# Fitting a nanobody to a helical face of an aminotransferase-fold enzyme

How does a binder grip a surface where small, nonpolar residues lie among carboxylates? Alanine and glycine offer little side chain to hold, while aspartate and glutamate are costly to remove from water without a polar partner. This mixture occurs on a helical face of the target, an aminotransferase class I/II-fold pyridoxal phosphate-dependent enzyme from Alphaproteobacteria.

Target sequence: PLIRAFEKIRNHFGMNRTAQVAALAALEDQQYLAQVVDQVRASRATIAGVAKDHGLTALPSATNFVTVDMGGTGDLARAMVAALARRGVFVRMPFVAPQDRCIRVSCGTDADMAVLAEHFGAALEDARGTAQG

Starting nanobody (VHH) sequence: EVQLQASGGGLVQPGGSLRLSCAASGITGKILSSSWYRQAPGKQREVVATIYSSGFKTYQDSVEGRFTISRDMAKNTVYLQMNSLKPEDTAVYFCNALIKDGGVQTYWGQGTQVTVSS

The two are predicted to dock like this:
Amino acid sequence: PLIRAFEKIRNHFGMNRTAQVAALAALEDQQYLAQVVDQVRASRATIAGVAKDHGLTALPSATNFVTVDMGGTGDLARAMVAALARRGVFVRMPFVAPQDRCIRVSCGTDADMAVLAEHFGAALEDARGTAQG
Amino acid sequence: EVQLQASGGGLVQPGGSLRLSCAASGITGKILSSSWYRQAPGKQREVVATIYSSGFKTYQDSVEGRFTISRDMAKNTVYLQMNSLKPEDTAVYFCNALIKDGGVQTYWGQGTQVTVSS
């Protein structure tokens, strides 16, 4: 009975050392991927929340970026891209015609999100001033 | 040199409340954000709440509605009000600050133990 139990345990873990190391590495990769997924989810929530806090709409997303509707013309979106860029925040415009009034904000690190949250309001004020003038 | 001092942990019954404090000293730059993290035994450290320099706040889903992050700018102190505590909130809680002073650096406080048990 003891020998049988030992063989059952060994057969369950009957991998050689190379396979055991590979299995541990794969498990560590899964934990890392889970952390990245959580960071992206938190980053999406931050971007959407910052936009909403300033009266803008964030489109639903399951990707590594958030599309924010600027609520105006393409001129406003372009002014916002420029205003954010002057503050070190780099975003893109979608290529989806005819709705060029949005910006795409990539998910990022905690530092990236802190910079976005710090500068979004001032960039928006600048962008609105430019589009009106 | 920047130092963060976390305090306010303790033993509390389920349904109870605690208020954690994180006092910052030695700051010569701008605090971009302050966060509370927690780590339960055998688990990875996870973010609980963040307050940004703009005043915008974020929360982990499991604590939203129960925990409130806030700050006192005059005291350079960040708070975490924890209400309706549950056993799963048991962890060591750490505060963290992201500070720009030439470059951007992250600073961590020492942990404070929160135990929620009957």
């Amino acid at each position: 009975p003891l020998i049988r139990a030992f063989e059952k345990i060994r057969n369950h873990f009957g991998m050689n050392r190379t396979a055991q190391v590979a299995a541990l590495a794969a498990l560590e990769d899964q934990q890392y991927l889970a952390q990245v997924v959580d960071q992206v989810r938190a980053s999406r929530a931050t971007i959407a929340g910052v936009a909403k806090d300033h009266g803008l709409t964030a489109l639903p997303s399951a990707t590594n970026f958030v599309t924010v509707d600027m609520g105006g013309t393409g001129d406003l979106a372009r002014a916002m891209v420029a205003a954010l860029a002057r503050r070190g925040v780099f975003v893109r415009m979608p290529f989806v015609a005819p709705q060029d009034r949005c910006i795409r904000v990539s998910c990022g690190t905690d530092a990236d999100m802190a910079v976005l949250a710090e500068h979004f309001g001032a960039a928006l004020e600048d962008a609105r001033g430019t589009a009106q003038g | 040199e920047v130092q963060l001092q976390a305090s306010g942990g303790g033993l509390v019954q389920p349904g109870g409340s605690l208020r954690l404090s994180c006092a910052a000293s030695g700051i010569t730059g701008k605090i971009l954000s302050s966060s509370w993290y927690r780590q339960a035994p055998g688990k990875q450290r996870e973010v609980v709440a963040t307050i940004y320099s703009s005043g915008f706040k974020t929360y982990q889903d499991s604590v939203e509605g129960r925990f409130t992050i806030s700050r006192d700018m005059a005291k350079n102190t960040v708070y975490l009000q924890m209400n309706s505590l549950k056993p799963e909130d048991t962890a060591v809680y750490f505060c963290n600050a992201l500070i720009k002073d030439g470059g951007v650096q992250t600073y961590w406080g020492q942990g404070t133990q929160v135990t929620v048990s009957s």

All structures and changes in binding described here come from computation, not experiment. Residues are numbered sequentially along each chain, without an antibody numbering scheme.

In the starting design, the binder's CDR2 loop lays Tyr52 against target Thr46, Met113, Ala114 and Ala117, with binder Phe56 and Thr58 nearby. Binder Lys30 and Ser53 make polar contacts with target Glu118, framework Tyr37 hydrogen-bonds to target Asp110, and Leu98 of CDR3 rests on target Ala111. Every substitution is in the binder, and each variant is compared with its parent, the best design so far.

## Ser33→Phe + Leu98→Thr

The variant Ser33→Phe + Leu98→Thr ranks worse and is set aside. In the parent, Ser33 of CDR1 only grazes target Ala114, while binder Leu98 covers target Ala111. The variant cannot be placed reliably on the target. Crowding by the new ring or added polarity at position 98 could be responsible.

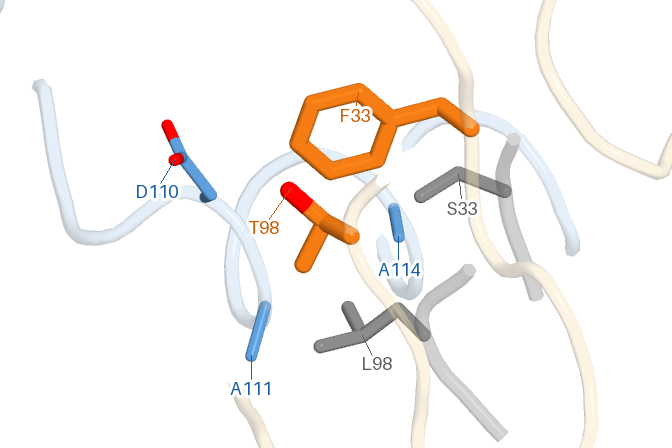
Ser33→Phe + Leu98→Thr, with old side chains in gray, new ones in orange, and target Asp110, Ala111 and Ala114 in blue. Each close-up shows one of several predicted models, with close polar atoms joined by dashes; the text follows the consensus of the predictions, so the two can differ.

## Ser54→Thr + Phe56→Leu

With Ser54→Thr + Phe56→Leu, the design ranks far better and becomes the parent. Binder Thr54, like the serine, only brushes target Ala117 and Glu118. Binder Phe56 spreads across target Thr46, Gly49, Val50 and Asp53, whereas leucine confines itself to Gly49 and Val50.

Contacts also appear elsewhere: binder Leu32 meets target Ala114, binder Thr58 meets target Ala45, and the backbone of framework Val47 hydrogen-bonds to target Asp38. The smaller leucine may let the whole nanobody settle more comfortably, although neither substitution is tested alone.

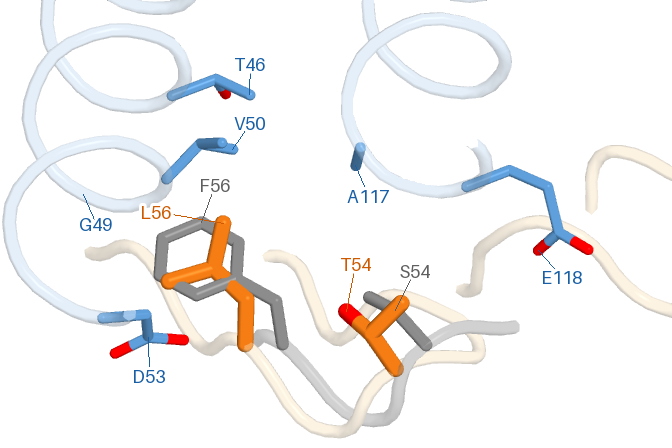
Ser54→Thr + Phe56→Leu beside target Thr46, Gly49, Val50, Asp53, Ala117 and Glu118.

## Tyr52→Ala + Leu98→Pro

Tyr52→Ala + Leu98→Pro ranks far worse, so the parent stays. The parent's Tyr52 hydrogen-bonds to target Thr46 and lies against it and target Ala114 and Ala117, while its Leu98 contacts target Asp110 and Ala111. No dependable arrangement emerges for the variant. Alanine removes a broad packing surface, and proline may distort the backbone at the base of CDR3; either could explain the result.

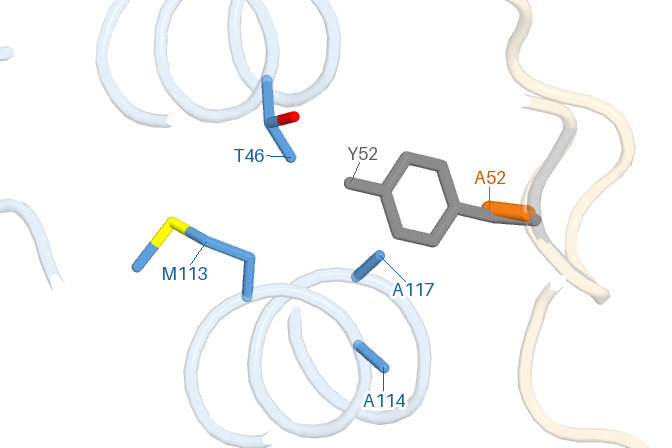
Tyr52→Ala, superimposed on the parent's pose, with target Thr46, Met113, Ala114 and Ala117.

## Tyr59→Pro

The ranking is essentially unchanged by Tyr59→Pro, which is not kept. Neither residue makes a lasting contact with the target, so this CDR2 position appears to contribute little to the interface. That does not establish that proline is harmless to the nanobody's own fold.

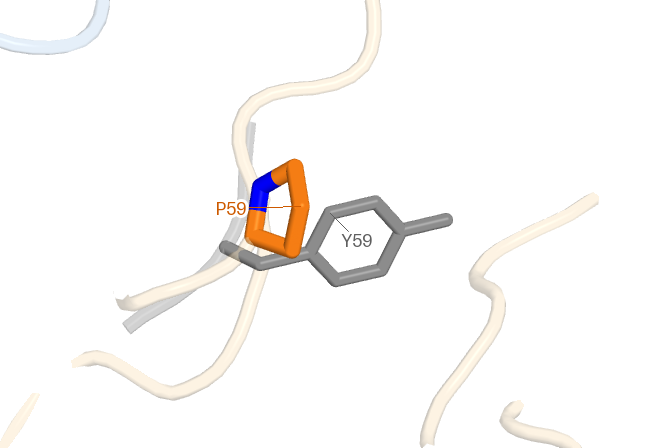
Tyr59→Pro, with no target residue close enough to draw.

## Thr58→Val + Lys100→Arg

Together, Thr58→Val + Lys100→Arg rank better, and both are carried forward. Valine replaces threonine's hydroxyl with a methyl group and extends its contact from target Ala45 to Thr46 as well. In CDR3, Lys100 has no consistent partner, but arginine, with its longer reach, forms a salt bridge to target Glu118. Binder Leu56 also picks up target Asp53. Both substitutions make chemical sense, and this pairing cannot separate their effects.

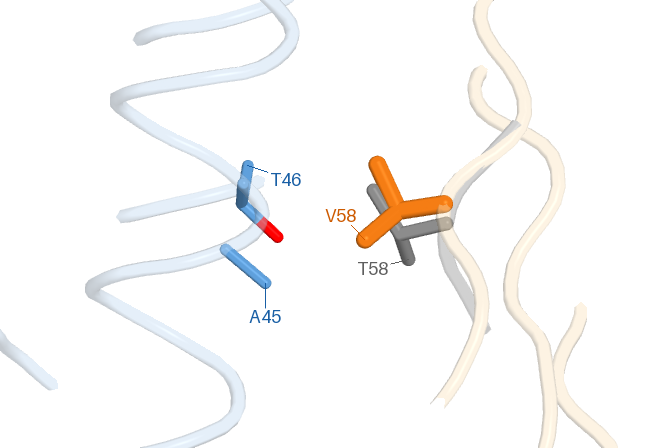
Thr58→Val next to target Ala45 and Thr46.

## Thr54→Lys

Thr54→Lys ranks level with the parent and is not adopted. Where threonine only skims target Ala117 and Glu118, lysine lies against Glu118, though without a salt bridge. Meanwhile, binder Gln44 loses target Ala34 and binder Leu56 loses target Asp53. The gain and losses may cancel.

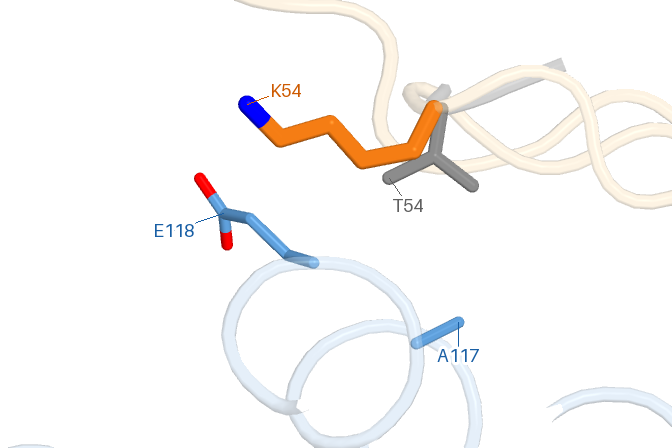
Thr54→Lys near target Ala117 and Glu118.

## Leu98→Val

Leu98→Val gives a variant that ranks better and takes over as parent. Valine keeps leucine's contacts with target Asp110 and Ala111 and adds Ala114. Elsewhere, binder Tyr37 gains a hydrogen bond to target Gln39, binder Gln44 meets target Gln35, and binder Tyr52 reaches target Met113, although binder Leu56 parts from target Asp53. A shorter side chain thus touches more of the target, which suggests that it allows a closer approach to the alanine-rich helix.

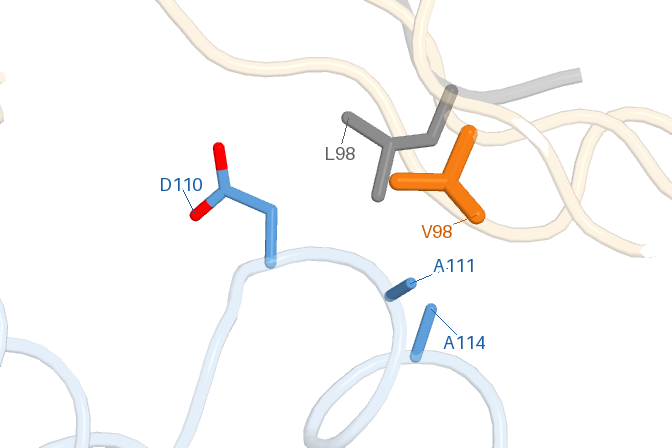
Leu98→Val against target Asp110, Ala111 and Ala114.

## Tyr52→Phe

After Tyr52→Phe the design ranks about the same, and tyrosine is retained. Removing the hydroxyl removes the hydrogen bond to target Thr46, but the ring still covers target Thr46, Met113, Ala114 and Ala117. The ring therefore seems to supply most of this position's value. A hydrogen bond can add little when its partners would otherwise bond equally well to water.

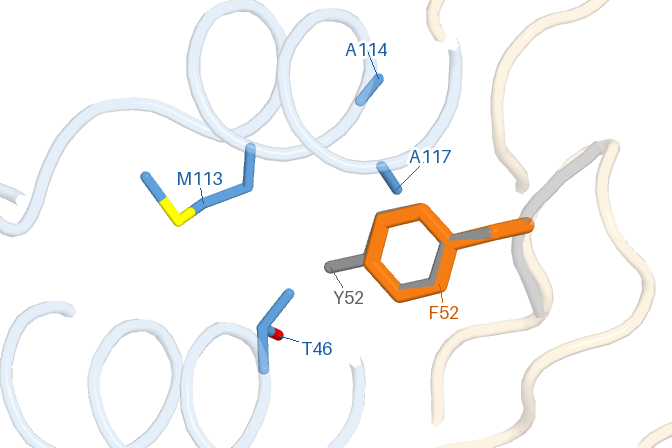
Tyr52→Phe among target Thr46, Met113, Ala114 and Ala117.

## Leu56→Tyr + Arg100→Val

The combination Leu56→Tyr + Arg100→Val ranks far worse and is discarded. Tyrosine keeps leucine's contact with target Gly49 but trades nonpolar Val50 for charged Asp53. Binder Val100 loses the salt bridge to target Glu118, which instead gains packing from binder Leu32 and a hydrogen bond from binder Ser53. A poorly fitting ring, the missing charge pair or both may account for the drop.

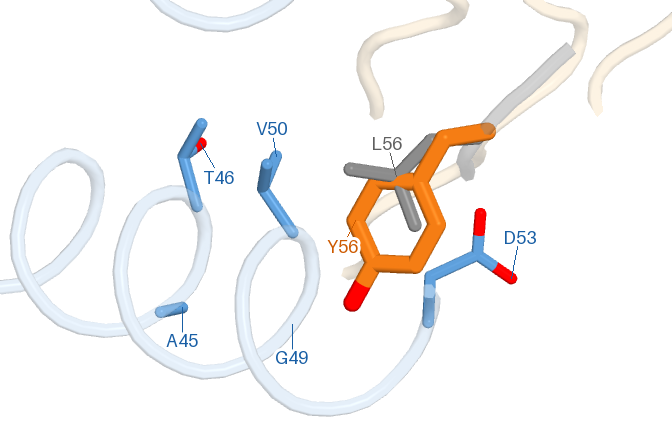
Leu56→Tyr with target Ala45, Thr46, Gly49, Val50 and Asp53.

## Tyr52→Trp

Tyr52→Trp ranks far worse than the parent, which remains in place. Tryptophan touches the same target residues, Thr46, Met113, Ala114 and Ala117, but lacks the hydrogen bond, and binder Val104 loses target Val115. Phenylalanine gives up that bond without penalty, so size is the likelier cause: the larger indole may prop the surfaces apart.

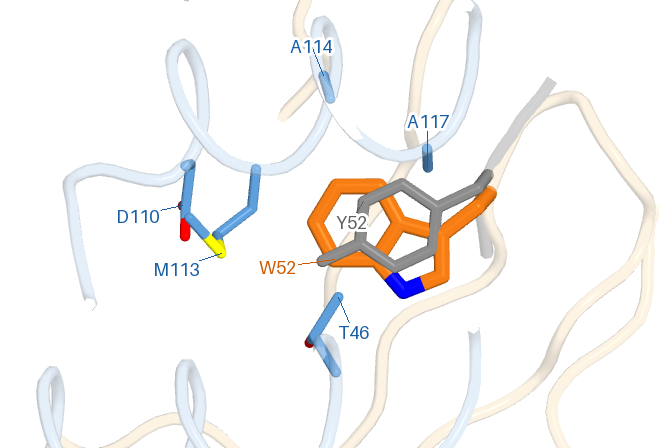
Tyr52→Trp beside target Thr46, Asp110, Met113, Ala114 and Ala117.

## Ser33→Tyr + Leu56→Lys

Introducing Ser33→Tyr + Leu56→Lys makes the design rank far worse, and neither is kept. The parent's Ser33 lightly touches target Asp110 and Ala114, and its Leu56 sits on target Gly49 and Val50. The variant's placement is too uncertain to assign contacts. Tyrosine may not fit where serine does, and lysine would bring a charge onto a nonpolar patch.

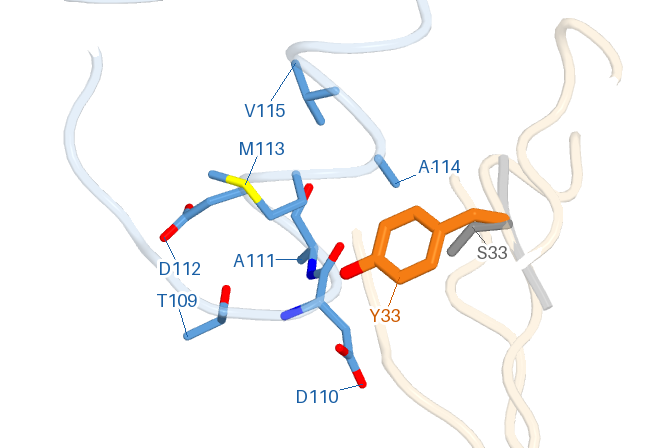
Ser33→Tyr, overlaid on the parent's pose, with target residues Thr109 through Val115.

## Ser53→Asn

Ser53→Asn leaves the ranking about where it is, so serine stays. Both small polar side chains make only glancing contact with target Glu118. Binder Leu32 gains a contact with that glutamate, to no evident benefit.

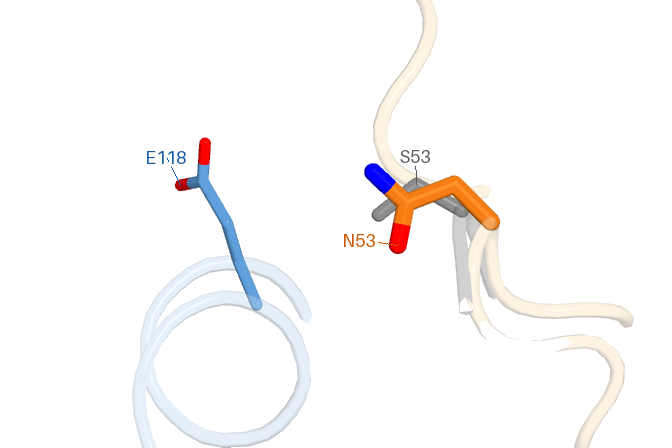
Ser53→Asn near target Glu118.

## Leu32→Glu

The Leu32→Glu variant ranks worse and is dropped. In CDR1, leucine offers a nonpolar surface to target Ala114. Glutamate gives up that contact and lies against target Glu118, bringing negative charges together. Repulsion and the loss of hydrophobic packing probably both contribute.

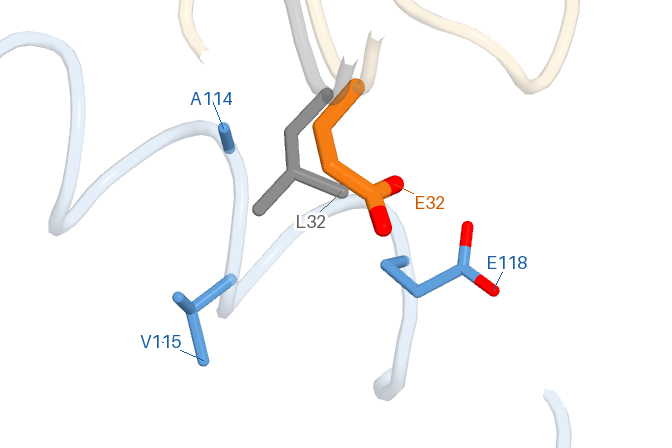
Leu32→Glu with target Ala114, Val115 and Glu118.

## Asp101→Ser + Gln105→Asp

Asp101→Ser + Gln105→Asp ranks on a par with the parent and is not carried forward. Neither CDR3 position holds a persistent contact before or after. Moving a negative charge seems to matter little when it does not engage the target.

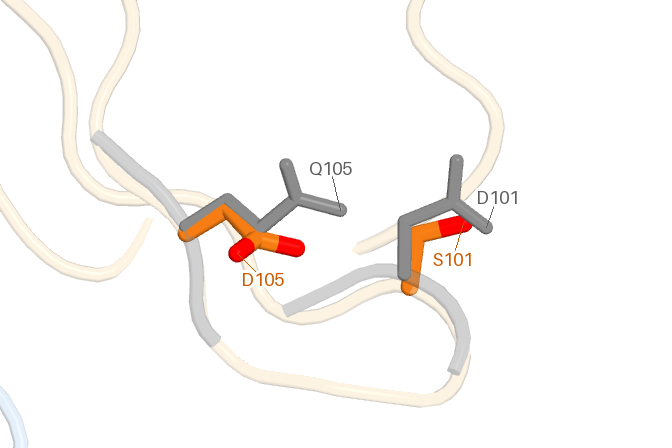
Asp101→Ser + Gln105→Asp, with no target residue within drawing distance.

## Arg100→Gln + Val104→Ala

With Arg100→Gln + Val104→Ala, the ranking hardly moves, and the parent is retained. Glutamine loses the salt bridge to target Glu118, and alanine scarcely reaches target Ala111 and Val115, which valine covers. Binder Leu32 and Ser53 gain contacts with target Glu118 and may compensate. The salt bridge from binder Arg100 thus appears dispensable, which points indirectly to Leu56→Tyr as the main liability in its earlier pairing with Arg100→Val.

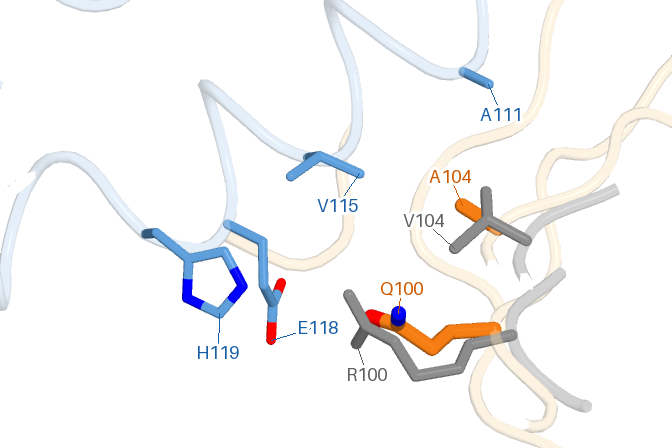
Arg100→Gln + Val104→Ala beside target Ala111, Val115, Glu118 and His119.

## Tyr52→Arg + Leu56→Phe

Tyr52→Arg + Leu56→Phe ranks far worse and is rejected. The parent's Tyr52 spans target Thr46, Met113, Ala114 and Ala117, and its Leu56 covers target Gly49 and Val50. The variant yields no trustworthy model of the complex. Arginine would put a charge on a largely nonpolar surface, while phenylalanine restores the starting design's bulk at position 56, so both are plausible causes.

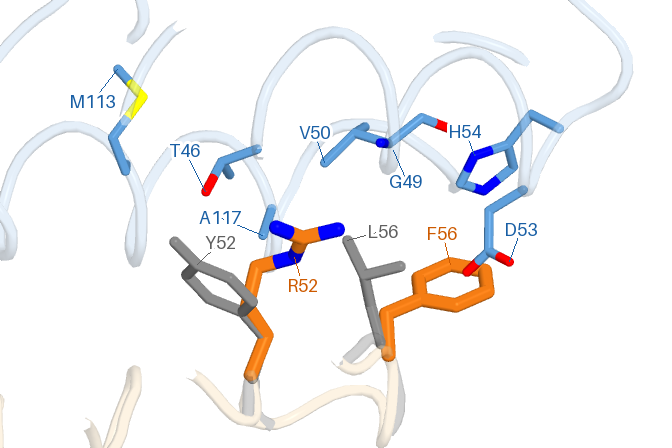
Tyr52→Arg + Leu56→Phe, laid over the parent's pose, with target residues including Thr46, Gly49, Val50, Met113 and Ala117.

## The resulting design and what the target favors

The best design overall carries Ser54→Thr + Phe56→Leu + Thr58→Val + Leu98→Val + Lys100→Arg. It ranks far better than the start, and its interface is predicted with confidence.

Final sequence: EVQLQASGGGLVQPGGSLRLSCAASGITGKILSSSWYRQAPGKQREVVATIYSTGLKVYQDSVEGRFTISRDMAKNTVYLQMNSLKPEDTAVYFCNAVIRDGGVQTYWGQGTQVTVSS

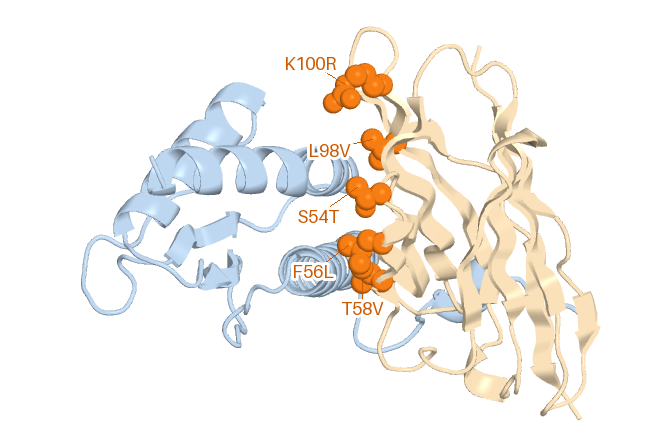
The final complex, with the target in pale blue, the binder in pale orange, and side chains that differ from the start as orange spheres.

The predictions favor nonpolar side chains sized to lie close against the target's helices. Binder position 52 suits a single aromatic ring, tyrosine or phenylalanine, over target Thr46, Met113, Ala114 and Ala117. At binder position 98, valine is preferred to leucine against target Asp110, Ala111 and Ala114. Binder Leu56 on target Gly49 and Val50, and binder Val58 on target Ala45, fit the same pattern, though their support comes from paired substitutions. Binder Leu32 adds cover over target Ala114.

Polar contacts surround this core in the model. Binder Lys30 and Arg100 pair with target Glu118, although the arginine appears replaceable. Binder Tyr37 and Asn96 hydrogen-bond to target Asp110, and the framework backbone bonds to target Gln31, Asp38 and Arg41.

The predictions disfavor tryptophan at binder position 52 and glutamate at 32. Less certainly, because the evidence comes from pairs, they disfavor aromatic rings at binder positions 33 and 56, positive charge at 52 and 56, alanine at 52, and threonine or proline at 98. On this surface, they reward a close fit over added bulk.